Scientist: A phenylalanine stands out in this site, on a target strand that pairs with a strand of our minibinder. The target is the iron-sulfur cluster assembly accessory protein of a Nitrospirota bacterium.

Target: MLKISEVAAEKAKEILKAEGKEGWGLRIFIHGSGCCGPSYGMDIDEKAAEGDQTVETNGLKVFCDSEAFASLTDKEMDFIKTEQGEGFVINNVGGTAPSCGSGCSGCED

Starting binder: SRRRNGGLYFLFAPEGGQEVFYVYSRRILREMIKEKGAEKVLRILRKNKEKYKDDPYLRDNYEDVIDLVEELQ

Here is the predicted structure of the unmutated complex.
Amino acid sequence: MLKISEVAAEKAKEILKAEGKEGWGLRIFIHGSGCCGPSYGMDIDEKAAEGDQTVETNGLKVFCDSEAFASLTDKEMDFIKTEQGEGFVINNVGGTAPSCGSGCSGCED
Amino acid sequence: SRRRNGGLYFLFAPEGGQEVFYVYSRRILREMIKEKGAEKVLRILRKNKEKYKDDPYLRDNYEDVIDLVEELQ
């Protein structure tokens, strides 16, 4: 299942509360495919849909359909802050660099 | 422009091989404009919109956020 850091869970809940969506969760979905695997999207949702898997950790709910849930099994979500802003990042569990970092730029070869 | 998800957006932007979903709302954008200036914020968003122009989902969401920044100036 997707692992969610304590910081990411707390930040997500804070954002939801600030937007008046306290008690809601995140939805992670697949909206396309790239050379480095699925293209994920992220949104908010009030409740799980029929057939969804729900990941709940540190008080945050995350809703995924079965395809997204399976794709996220070896991933973790964290929170980062960069020069562009603040956001959530999805990484491989165990600290292995994703193939996308170098591999995507090499797909043309 | 149309508000989505109560005015909260998660926009993909790669950072050194990671998939990052930056969070934008009216509140967050006001803080960014105060800190960086609207022209820099727009430059960042327009660069990313062009990068993902072949993805209608991302392109449309970037345009919505750009419209919000222009409104907040």

Colleague: That is the target's F88. The structures are computed, and every effect on binding is a prediction from those models, never a measurement.

Scientist: Mutations are in the binder, and the residues they touch are the target's. One candidate combines F10→L, Q18→P and Y22→F. F10 lies against L26, M42, D43, I44 and F88, while Q18 hydrogen-bonds to N91 and Y22 to T82. Does it lose predicted affinity?

Colleague: No, affinity is preserved. L10 keeps M42, D43 and F88, and both hydrogen bonds go, so they seem dispensable. The starting design remains the reference.

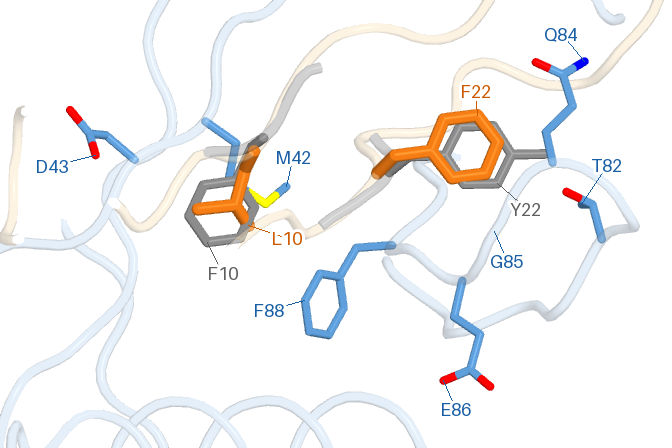
Y22→F and F10→L near the target's M42, T82 and F88, with old side chains gray, new ones orange and target residues blue. Only one of the repeated predictions is pictured each time, with dashes for its possible hydrogen bonds; the text follows the consensus of the predictions, so the two can differ.

Scientist: Y22 also covers Q84, G85 and E86. Is modelled binding better after Y22→H, or not?

Colleague: Not better; unchanged. Histidine keeps only Q84, suggesting that tyrosine's wider coverage adds little.

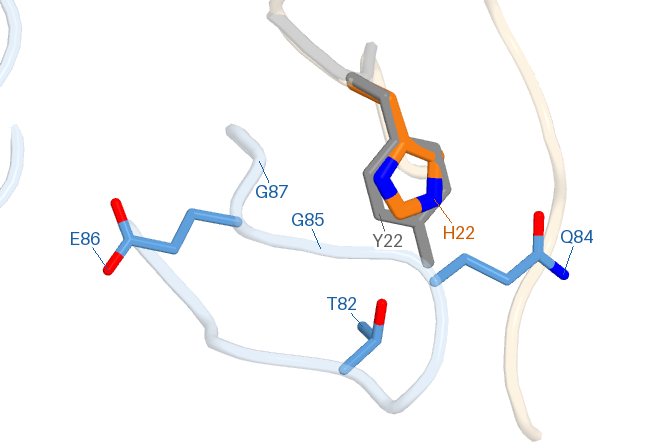
Y22→H beside the target's T82, Q84 and E86.

Scientist: S25, in a loop, grazes the target's E19. Tell me whether S25→H gains or loses predicted affinity.

Colleague: Neither. Histidine only grazes it too.

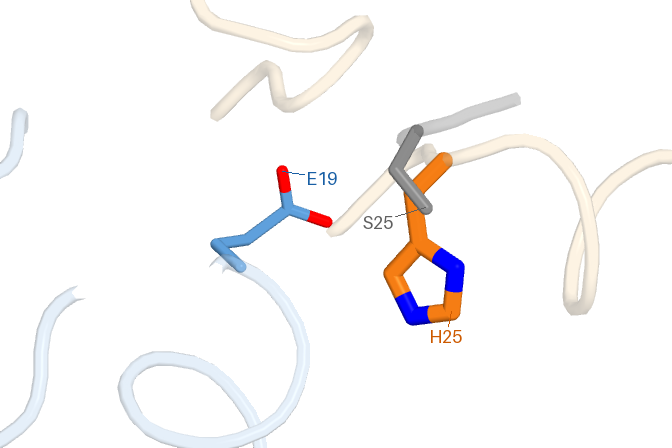
S25→H beside the target's E19.

Scientist: V20, on the pairing strand, meets I80 and V89. Is V20→L expected to bind more tightly or more loosely?

Colleague: About as well. Leucine adds G87 and presumably suits the same hydrophobic patch.

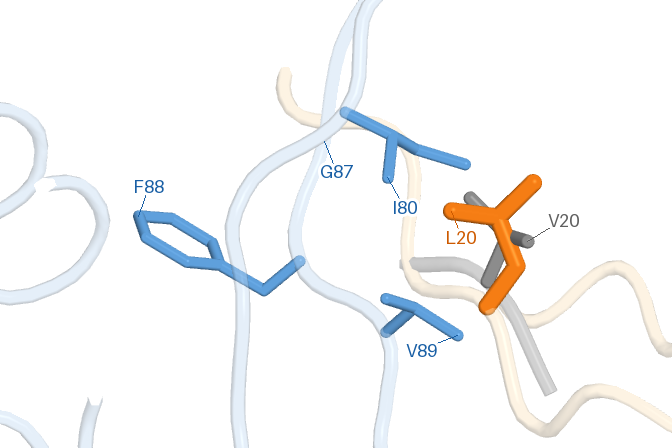
V20→L with the target's I80, G87 and V89.

Scientist: Take E19→P, Y22→M and D55→H. The binder's E19 pairs with I90's backbone, Y22 covers the turn around Q84, and D55 hydrogen-bonds to H31. Is predicted affinity lost?

Colleague: No, it holds. Proline, lacking an amide hydrogen, drops the pairing, H55 leaves H31, and methionine still reaches the turn. New contacts from the binder's Y24 and R27 may compensate.

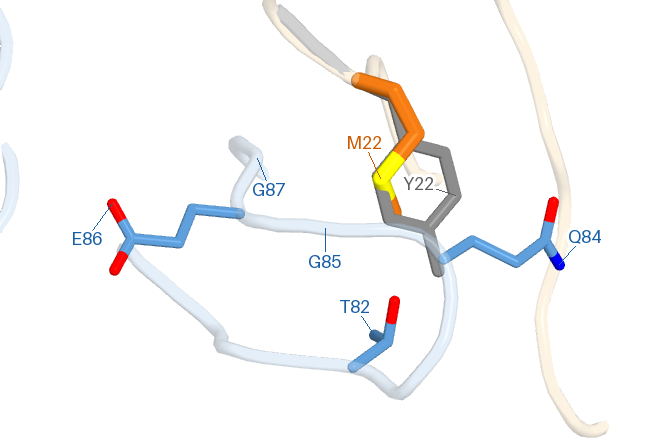
Y22→M with the target's T82, Q84 and G85.

Scientist: F21 rests on Y40, G41, M42 and I90, and pairs with F88's backbone. Is computed binding better after F21→D, or not?

Colleague: Better, yes, and this becomes the reference. Aspartate keeps M42 and the pairing, while the binder's F12 settles against H31, S39 and G41. A charge is an odd fit here, so the benefit may come from making room for F12.

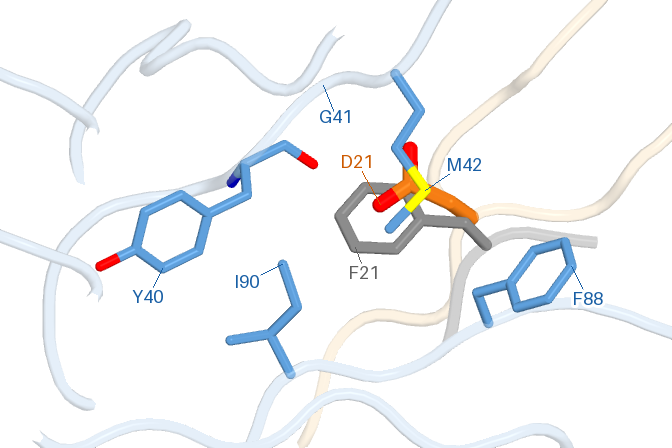
F21→D among the target's Y40, M42, F88 and I90.

Scientist: F10 still lies between L26, M42, I44 and F88. Tell me whether F10→N gains or loses affinity in the model.

Colleague: It loses a great deal. Asparagine hydrogen-bonds to M42's backbone but abandons L26, I44 and F88, and the binder shifts. A small polar group probably cannot fill this hydrophobic hollow.

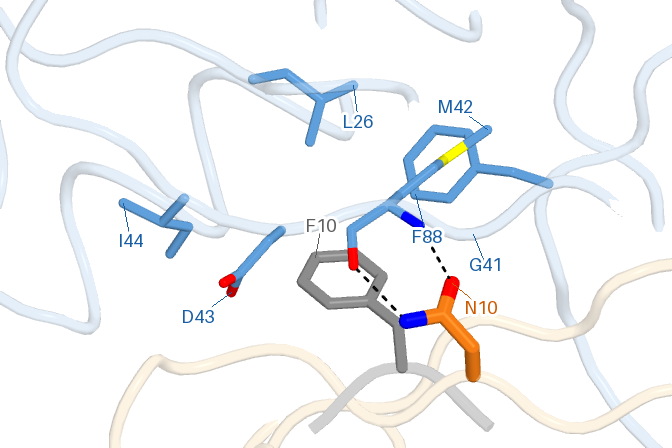
F10→N among the target's L26, M42, I44 and F88.

Scientist: Now F10→W, E19→N and M32→Y. F10 fills that hollow, the binder's E19 now hydrogen-bonds to S39, and M32 brushes Q84. Is predicted binding tighter or looser?

Colleague: Far looser. No reliable binding arrangement emerges, so contacts cannot single out a cause.

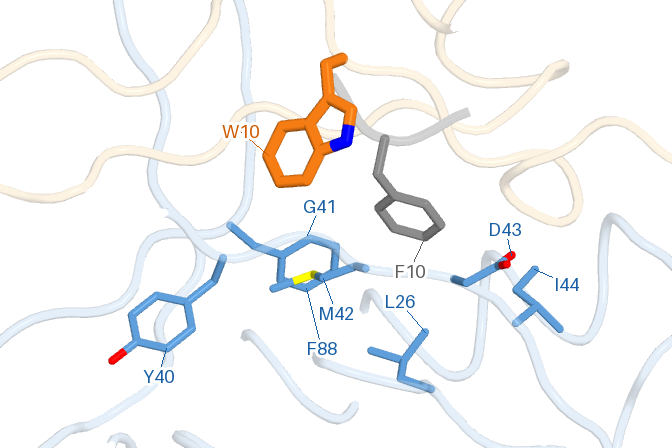
F10→W with the target's L26, M42 and F88.

Scientist: Consider F10→H in the hollow, with F12→Y and Y57→M. F12 spans H31 and S39 through G41, and Y57 leans on H31. Does predicted affinity drop?

Colleague: Yes, sharply. H10 hardly reaches M42 and D43, and M57 loses its hold, though Y12 hydrogen-bonds to M42's backbone. Polarity at position 10 is a plausible cause, but it isn't isolated.

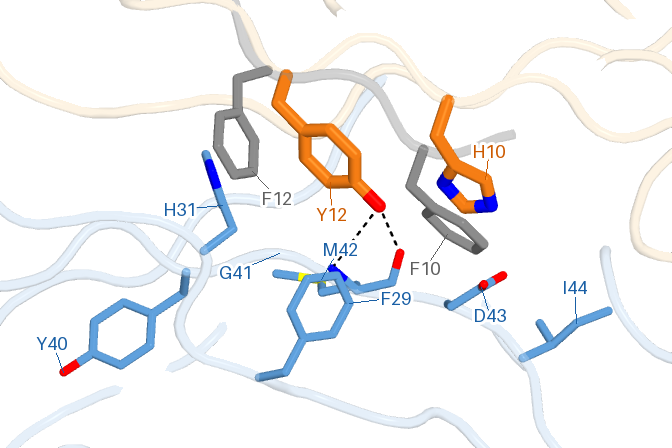
F12→Y and F10→H near the target's H31, G41 and M42.

Scientist: V23 touches I15 and F88 and pairs with E86's backbone, the binder's I44 touches Q84, and D55 bonds to H31. Is modelled binding better after V23→H, I44→S and D55→T, or not?

Colleague: Not. It's much worse, with no dependable placement. Histidine may fit poorly between I15 and F88, but any of these mutations could contribute.

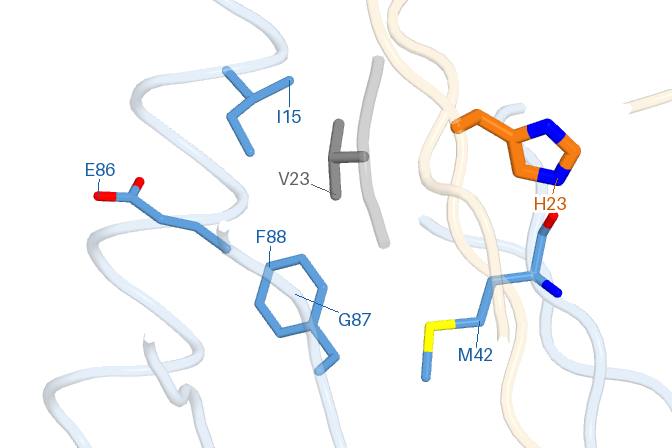
V23→H laid onto the earlier design's pose, near the target's I15, E86 and F88.

Scientist: The binder's E19 hydrogen-bonds to S39. Tell me whether E19→Q gains or loses predicted affinity.

Colleague: Neither. Glutamine keeps that bond, so the charge appears unnecessary.

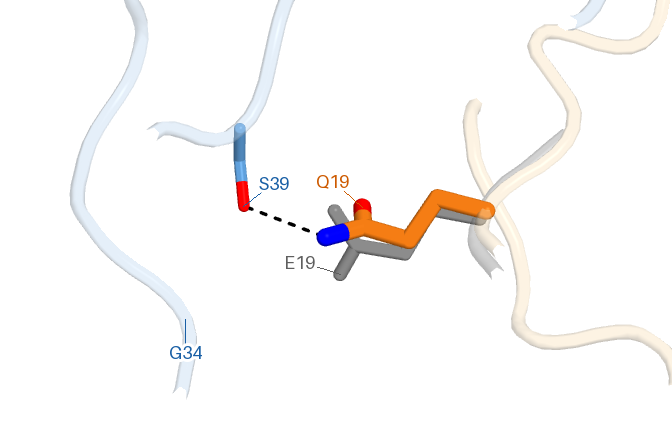
E19→Q near the target's G34 and S39.

Scientist: V20 sits against I80, G87 and V89. Is V20→F expected to bind more tightly or more loosely?

Colleague: Much more loosely. The ring reaches T82 but loses G87, and the binder moves. The patch seems to have room for leucine but not an aromatic ring.

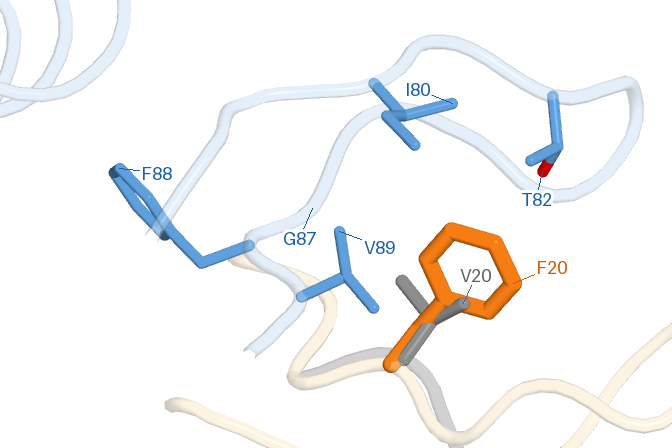
V20→F among the target's I80, T82, G87 and V89.

Scientist: What about F10→W alone, replacing the ring between L26, M42, I44 and F88? Does it lose computed affinity?

Colleague: Yes, affinity is lost. Tryptophan misses I44, and the binder's V23 loses I15. Its bulk may push neighbors out of place.

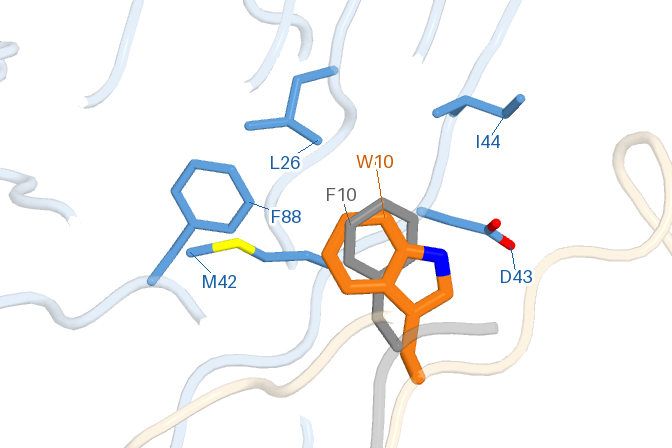
F10→W among the target's L26, M42, I44 and F88.

Scientist: D21 touches M42, Y22 bonds to T82 over the turn, and L58 skims H31. Is predicted binding better after D21→F, Y22→W and L58→V, or not?

Colleague: Better, yes; this is the new reference. W22 stretches from I80 across the turn, and V58 still skims H31. F21 regains Y40 and I90 as the binder's F12 withdraws, and the binder's R27 forms a salt bridge with the target's E19. Tryptophan's broad face may help, though the credit belongs to the combination.

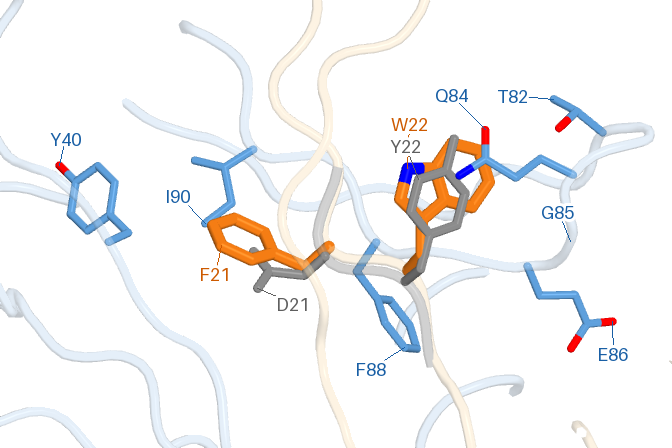
Y22→W and D21→F with the target's Y40, T82, Q84 and I90.

Scientist: Q18 touches V89 and bonds to N91, W22 spans I80 and the turn, and V58 skims H31. Tell me whether Q18→N, W22→Y and V58→A together gain or lose predicted affinity.

Colleague: They lose affinity. N18 falls short of N91, Y22 gives up I80 despite bonding to T82, and A58 makes no lasting contact. The smaller side chains probably cover too little between them.

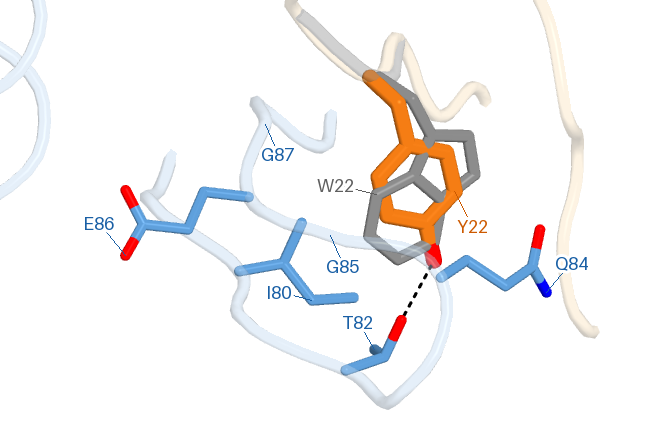
W22→Y with the target's I80, T82 and Q84.

Scientist: In this reference, S25 hydrogen-bonds to the target's E19. Is S25→T modelled as tighter or looser?

Colleague: Looser. Threonine touches that glutamate without the bond, perhaps because its methyl group misdirects the hydroxyl. The histidine tolerated earlier had no such bond to lose.

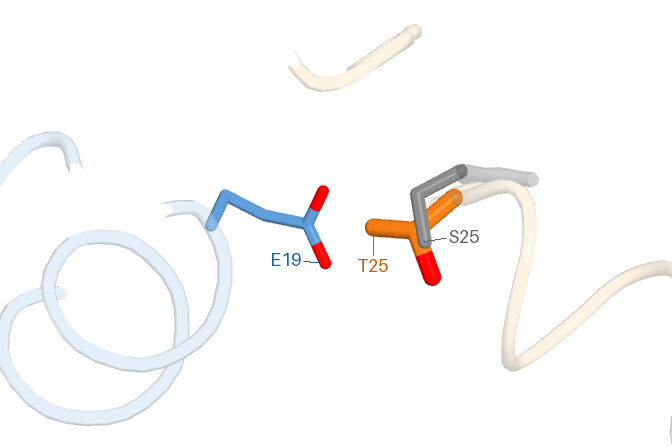
S25→T beside the target's E19.

Scientist: Here F10 contacts M42, D43, I44 and F88. Does F10→W lose predicted affinity in this setting?

Colleague: Yes. Tryptophan gains L26 but loses D43 and I44, and the binder's V23 parts from F88, again suggesting crowding.

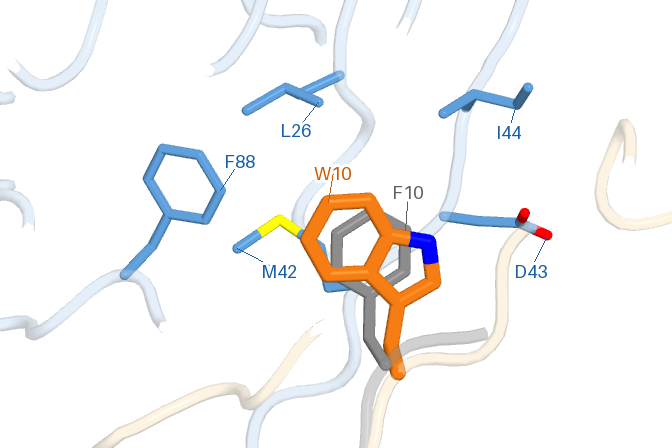
F10→W with the target's L26, M42, D43 and F88.

Scientist: Which design comes out best?

Colleague: The one carrying Y22→W and L58→V, with F21 restored. It is predicted to bind far better than the start, with a confidently modelled interface.

Final binder: SRRRNGGLYFLFAPEGGQEVFWVYSRRILREMIKEKGAEKVLRILRKNKEKYKDDPYVRDNYEDVIDLVEELQ

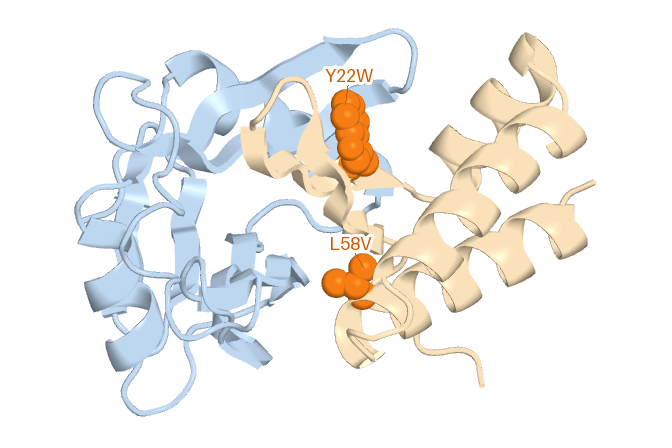
The final complex, with the target pale blue, the binder pale orange and side chains differing from the start as orange spheres.

Scientist: So what does this target want?

Colleague: The predictions favor a binder strand paired with the target's E86, F88 and I90, flanked by well-sized hydrophobic side chains. Binder position 10 suits phenylalanine against M42 and F88, with leucine tolerated in one combination. Position 20 wants valine or leucine against I80 and V89, and the best design keeps valine at 23 against I15 and F88. Position 22 accepts several residues, with tryptophan over I80 and the turn in the best combination. Position 21 takes phenylalanine or aspartate, apparently depending on its neighbors, and serine at 25 is favored where it bonds to the target's E19. The predictions argue against polar residues or tryptophan at 10, phenylalanine at 20 and threonine at 25.